# Nanobody substitutions at an interface with lumazine synthase

## The starting complex

The target was 6,7-dimethyl-8-ribityllumazine synthase from Actinomycetes, an enzyme of riboflavin biosynthesis. All structures and binding effects described here, however plausible, were computed rather than measured.

Target sequence: MSKEGLPEISVNGKGRKVAVIAAQWYGKVTDALTERASQTLEEAGAEVTVVRVPGTFELPVACARLADKFDAMIALGVVVRGGTPHFDYVCEGATQGLIQVMVDTGKPIGFGVLTCNTEQEAIDRSGLPGSAEDKGREAAEAVLATLEAIESV

Starting nanobody: QVQLVESGGGLVQAGDSLRLSCAASGLNSGTSAMGWFRQAPGREREFVASIFLRNGKTYGTDSVKGRFAISRDNAKNTMYLQMNSLKPEDTAVYYCAAAETSRNKPLKTYWGQGTQVTVSS

Predicted structure:
Amino acid sequence: MSKEGLPEISVNGKGRKVAVIAAQWYGKVTDALTERASQTLEEAGAEVTVVRVPGTFELPVACARLADKFDAMIALGVVVRGGTPHFDYVCEGATQGLIQVMVDTGKPIGFGVLTCNTEQEAIDRSGLPGSAEDKGREAAEAVLATLEAIESV
Amino acid sequence: QVQLVESGGGLVQAGDSLRLSCAASGLNSGTSAMGWFRQAPGREREFVASIFLRNGKTYGTDSVKGRFAISRDNAKNTMYLQMNSLKPEDTAVYYCAAAETSRNKPLKTYWGQGTQVTVSS
């Protein structure tokens, strides 16, 4: 067992419905993020629905349209500098849009939008073997922990 | 505690097929994915293909798309890489890898010792 002493207090998803909304662009990474988020949610007992959208820019509208059906959402995407003509615009637009949806709906959105200078940087956060981080798991854990904190009051 | 042993490498001709095996022991519920990497002389180790253990979903890098297929036999805890239409550029040491994820720790990757694949033209 880990000796981290952290939320071993495990996240609890029982009774929660969570949508995992993932961009199709950079599918190797976004599919990995999707699998890691979905597995994390399912292991915590949550009911998971996966929705795919074309790209990161579509994540806010998908979250907005799905919010009424779910307790929380996870938004997964990858933007690589030089992979779109408007890197900074896409990154900022998606981030601000997702924040606006969270504020407007009062529902947590797990933030798994990776903004990178290279594809390798995205792979390194994907949870694939050899990567340094597991951002899909992290986004799912943050969402469930946030729901639990909100519901405890 | 996860141990990975590759086999099936060897010398083949361009256009041939070869199947690599990775025997795994010590897998646990924290093991989320397995995969293959390769390293050619003078180059960085590169991702080849992966499989997620929960649902069997697979991915492969673009340079091997359509030629290599990763699969797994759950009963034997063995992962395979089927390599078809081999090219001299596929010459490398191939490594089996497993990703273990933990709520309280960074992702940890276990590596095998590697098996040599040499494709002569």

Numbering is sequential along each chain and follows no antibody scheme. Substitutions always refer to the binder.

The binder's CDR2 lay along a target helix, with F52 against the target's A32, E35, R36 and L128, and R54 forming salt bridges to the target's E35 and E42. CDR3 covered the target loop running from G127 to D134, whose P129 also met the binder's A33 and framework F37. Each round modified the current lead, initially this design.

## CDR loops over the helix and adjoining loop

With F52Y, predicted binding dropped sharply. The CDR2 phenylalanine had rested between the target helix and L128, and the variant could not be placed reliably. The added hydroxyl may have been hard to accommodate there.

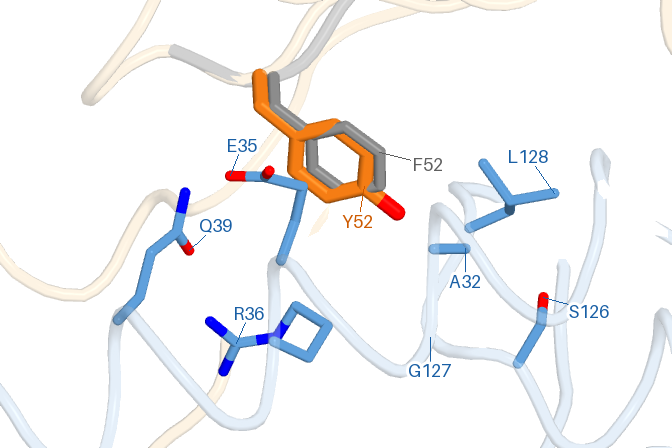
F52Y near target A32, E35, R36 and L128, with the old side chain gray, the new one orange and target residues blue. Each close-up shows one of several predicted models, with close polar atoms joined by dashes; a bond that most other predictions lack is treated as absent in the text.

Weaker binding was computed for T101Y, in CDR3. The threonine had hydrogen-bonded to target D134, whereas tyrosine lay against target R36, G127 and D134 and bonded to the G127 backbone. Binder S32 also lost contact with target R36. The broader ring apparently did not compensate for these losses.

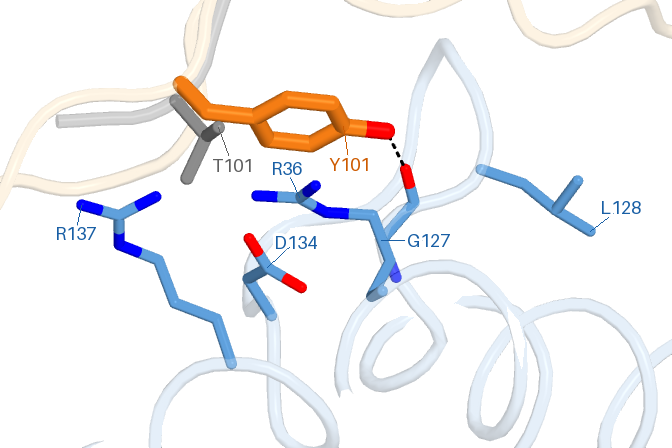
T101Y with target R36, G127 and D134.

Relative to the current lead, L107Y seemed to strongly disfavor complex formation. This CDR3 leucine had sat against target G127, and no dependable arrangement emerged with tyrosine. A rigid ring may have been too bulky so near the target backbone.

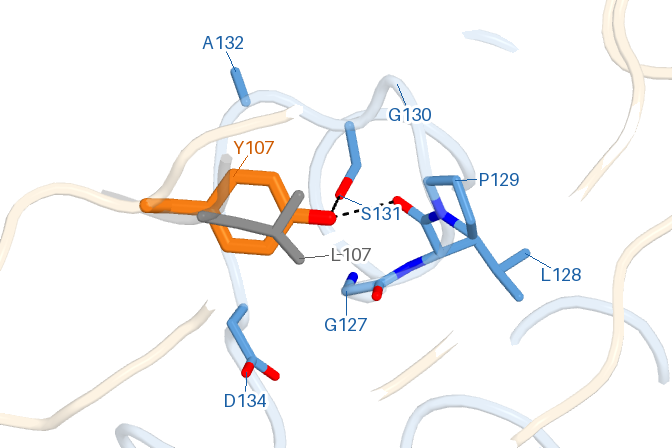
L107Y beside the target loop from G127 to A132.

The modelled interaction suffered greatly with S32R, in CDR1. Serine had contacted target R36, and the variant's position was uncertain. A long cation beside another arginine could cause both crowding and repulsion.

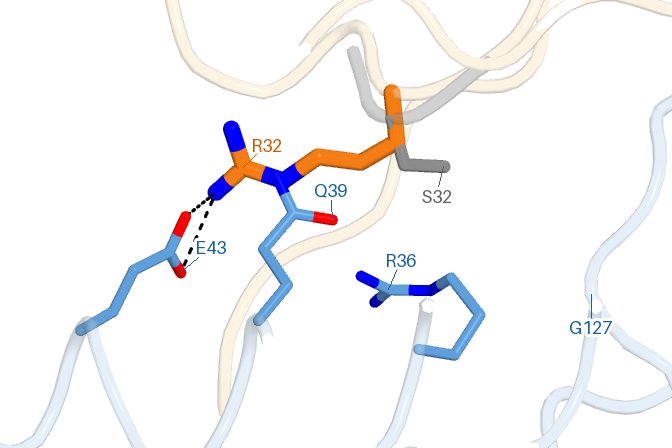
S32R with target R36, Q39 and E43.

Once F52H was made, the predicted interaction was severely undermined. No reliable complex was obtained, suggesting that a smaller, polar ring could not replace phenylalanine against target A32 and L128.

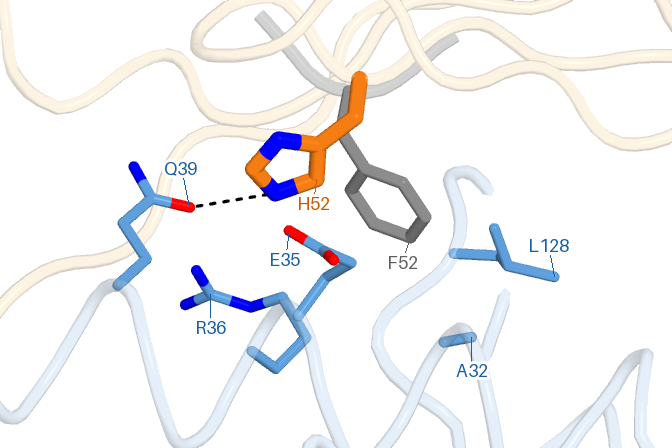
F52H with target A32, E35, R36 and L128.

## The base of CDR2 and the CDR3 loop

Predicted binding rose substantially with S50T, which became the current lead. Serine had only grazed target L128 and P129, whereas threonine rested against target K28. Its neighbors shifted too: binder F52 gained contact with target D31 and left R36, binder K57 formed a salt bridge to target D31, and binder Y59 bonded to the target's G27 backbone. Although binder S32 and A33 lost contacts, the added methyl group appeared to seat CDR2 better on the helix.

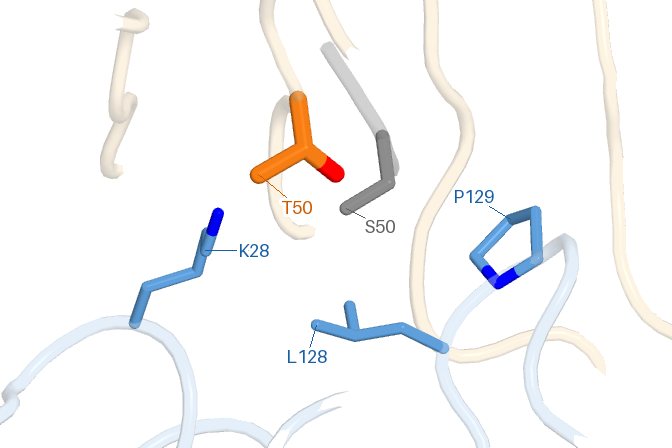
S50T with target K28, L128 and P129.

Tighter binding was computed for E100D, and it was carried forward alongside S50T. Neither acid at this CDR3 position contacted the target consistently, but binder L107 gained contact with target E133. The shorter side chain may have acted indirectly through loop shape.

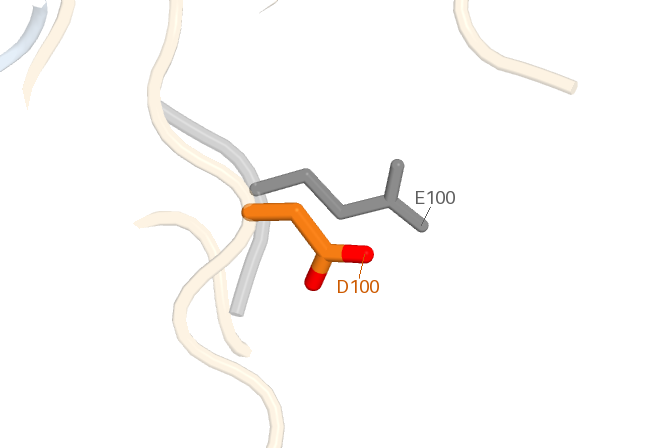
Close-up of E100D, with no target residue near enough to draw.

## The helix-facing side of CDR2

Tested again on the updated lead, F52Y seemed to strongly disfavor complex formation. Phenylalanine had contacted target D31, A32, E35 and L128, but tyrosine retained only E35. The binder's T50, K57 and Y59 also lost the contacts that had arrived with S50T, consistent with the hydroxyl displacing CDR2.

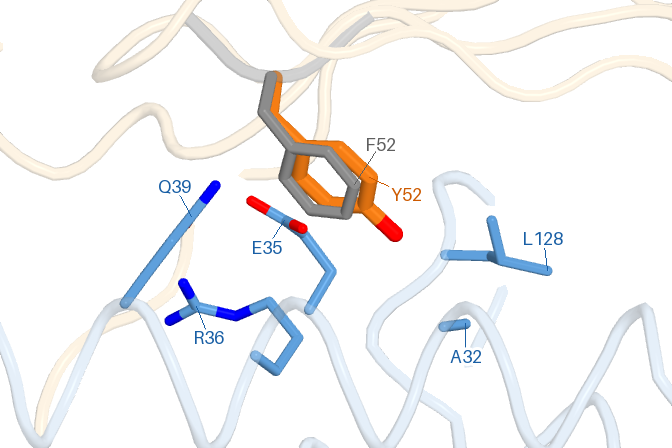
F52Y with target A32, E35 and L128, the old binder laid onto the new pose.

The modelled interaction suffered heavily with R54P. Arginine's salt bridges to target E35 and E42 disappeared, and proline made no lasting contact. Binder K57 also lost its bridge to target D31. Besides removing the charge, proline may have constrained the loop backbone.

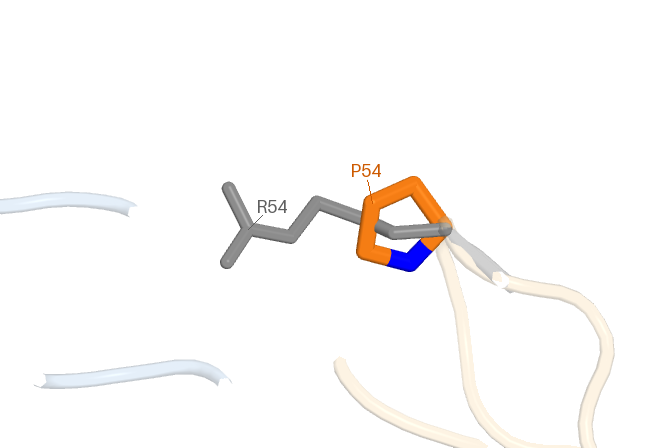
R54P, the old binder laid onto the new pose, with no target residue near enough to draw.

Once Y59F was made, the predicted interaction was greatly weakened. Tyrosine had hydrogen-bonded to target D31 and the G27 backbone, while phenylalanine kept only packing against target K28 and D31. Binder K57 also ended up near the like-charged target R52. The hydroxyl probably helped hold this edge of CDR2 in place.

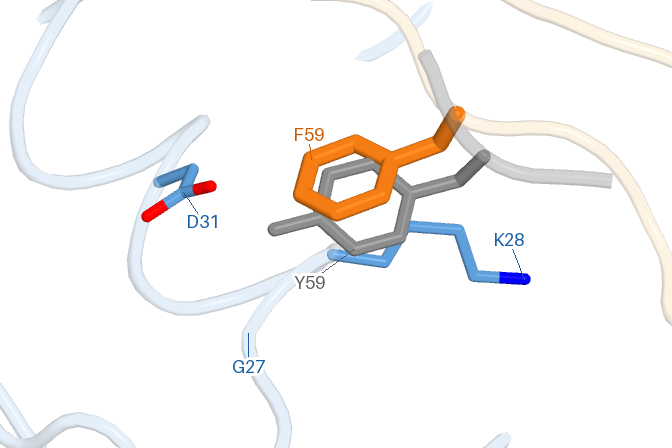
Y59F with target G27, K28 and D31.

## Small residues in CDR3 and CDR1

Predicted binding fell steeply with A97H. This alanine at the base of CDR3 had lightly touched target P129, and the variant had no well-defined placement. There was probably too little room for a ring.

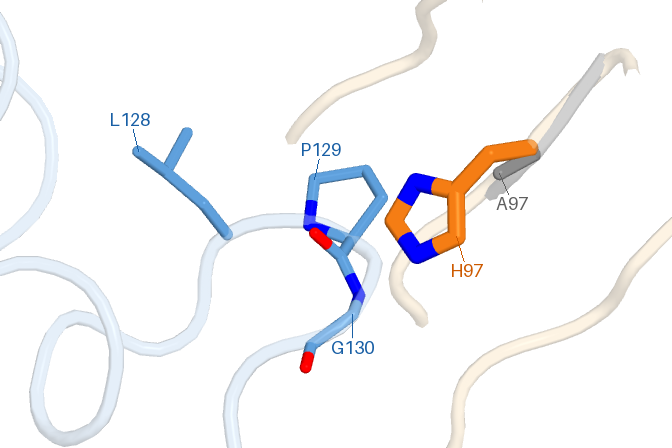
A97H with target L128, P129 and G130, the variant laid onto the earlier design's pose.

Much weaker binding was computed for S32K. Serine by then only skirted target E35, R36 and Q39, yet lysine left the complex poorly defined. As with arginine, a long positive side chain seemed ill suited to the vicinity of target R36.

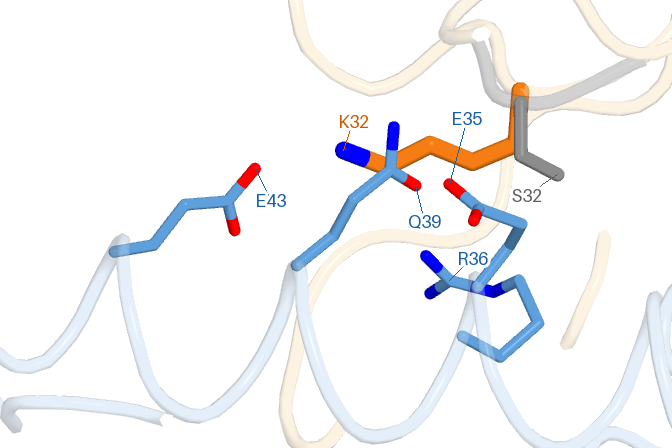
S32K with target E35, R36 and Q39, the variant laid onto the earlier design's pose.

A33G appeared to strongly disfavor complex formation. Alanine had brushed target L128 and P129, glycine brushed only P129, and binder T50 lost contact with target K28. These modest changes did not fully explain the effect, although glycine may have loosened CDR1.

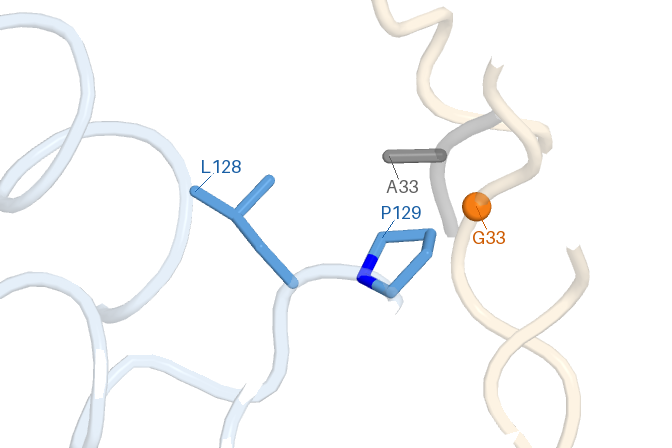
A33G with target L128 and P129.

## The tips of CDR2 and CDR3

The modelled interaction suffered badly with R54H. Histidine contacted and hydrogen-bonded to target Q39, but the bridges to target E35 and E42 were gone, as was binder K57's bridge to target D31. Shorter and mostly neutral, histidine apparently could not engage the acidic pair.

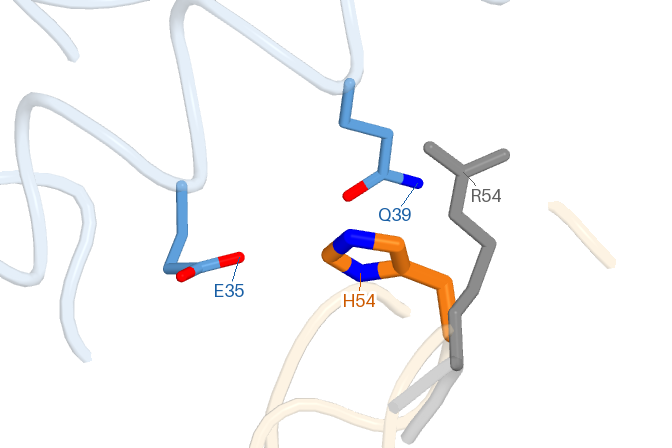
R54H with target E35 and Q39, the old binder laid onto the new pose.

Once N104S was made, the predicted interaction was strengthened, and the substitution joined S50T and E100D in the current lead. The CDR3 asparagine had grazed target E8, I9, R137 and E141, while serine had no persistent contact. Neighboring binder R103 settled against target I9 and R137, despite sharing the latter's charge, and binder T101, K105 and W111 lost contacts. The smaller residue may have let the loop rearrange, though these mixed changes left the cause unclear.

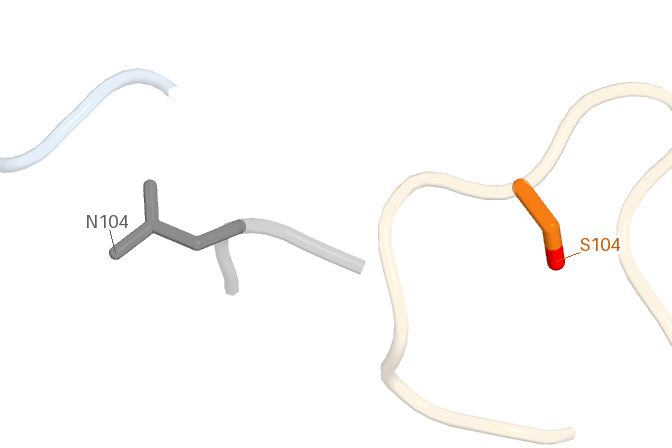
N104S, the old binder laid onto the new pose, with no target residue near enough to draw.

Predicted binding dropped with R54T. Threonine hydrogen-bonded to target E35 but lost arginine's salt bridges and its contact with target Q39. That bond, with the surrounding interface intact, may explain why the penalty was milder than for proline or histidine.

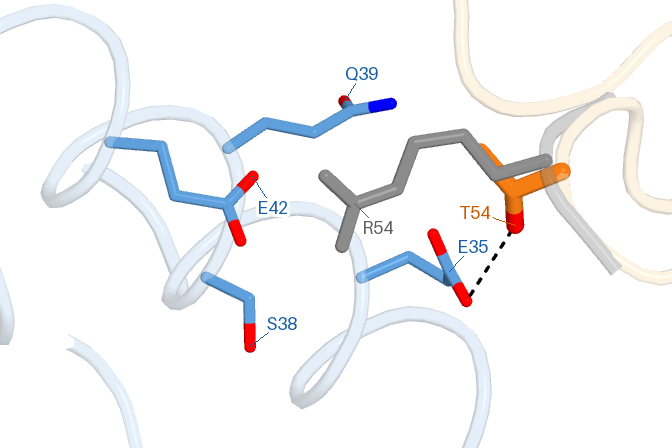
R54T with target E35, Q39 and E42.

## The central patch and its bordering loop

Far weaker binding was computed for F52E. Glutamate made a hydrogen bond to the target's A32 backbone but gave up the ring's packing against target D31, A32, E35 and L128. It probably paid both for losing nonpolar surface and for bringing negative charge near the target's acids.

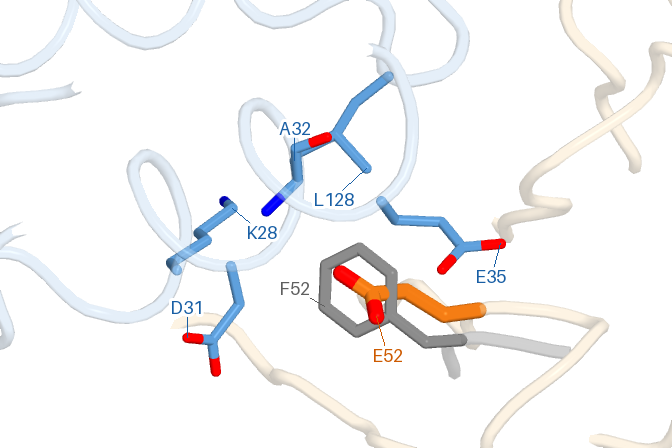
F52E with target D31, A32, E35 and L128.

Relative to the current lead, T109S seemed to strongly disfavor complex formation. Serine preserved this CDR3 position's hydrogen bond to the target's G130 backbone but lost threonine's packing against target P129 and G130. Binder W111 gained contact with target G130, evidently without making up for the missing methyl group.

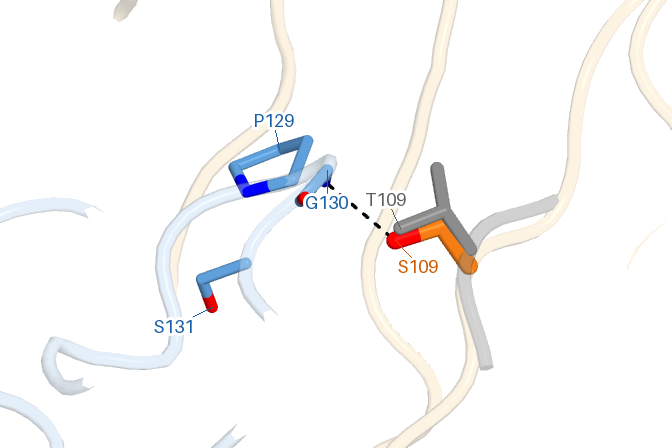
T109S with target P129, G130 and S131.

## The resulting interface

The best design was S50T+E100D+N104S. It had a confidently modelled interface and was predicted to bind far better than the starting nanobody.

Final sequence: QVQLVESGGGLVQAGDSLRLSCAASGLNSGTSAMGWFRQAPGREREFVATIFLRNGKTYGTDSVKGRFAISRDNAKNTMYLQMNSLKPEDTAVYYCAAADTSRSKPLKTYWGQGTQVTVSS

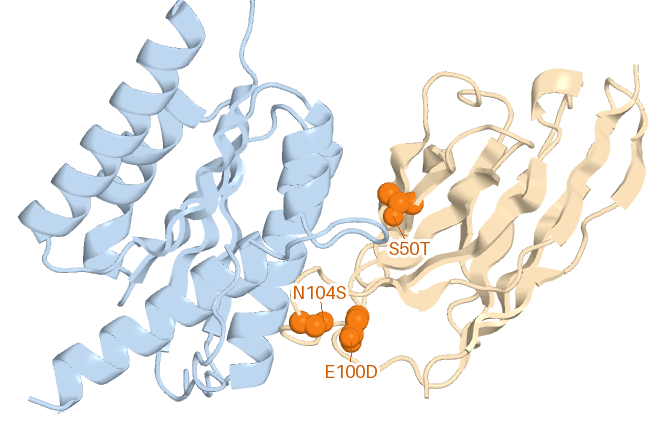
The whole final complex, with the target pale blue, the binder pale orange and side chains that differ from the start as orange spheres.

Along the target helix, the predictions favored a closely fitted CDR2. They favored threonine at binder position 50 against target K28, phenylalanine at 52 over target A32 and L128, arginine at 54 for target E35 and E42, and tyrosine at 59 for hydrogen bonds to target G27 and D31. Binder K57 added a salt bridge to target D31, though it was never varied.

On the target loop around P129, the predictions favored compact side chains: alanine at binder positions 33 and 97, threonine at 101 and 109, and leucine at 107. Away from steady contact, the shorter aspartate at 100 and serine at 104 were preferred. Binder R103 and K105, also unvaried, formed salt bridges to target E141 and E138, respectively.

The predictions argued against long cations at binder position 32, polar replacements at 52, loss of the arginine at 54, and rings at 97, 101 or 107. They also disfavored trimming the methyl group at 33 or 109 or the hydroxyl at 59.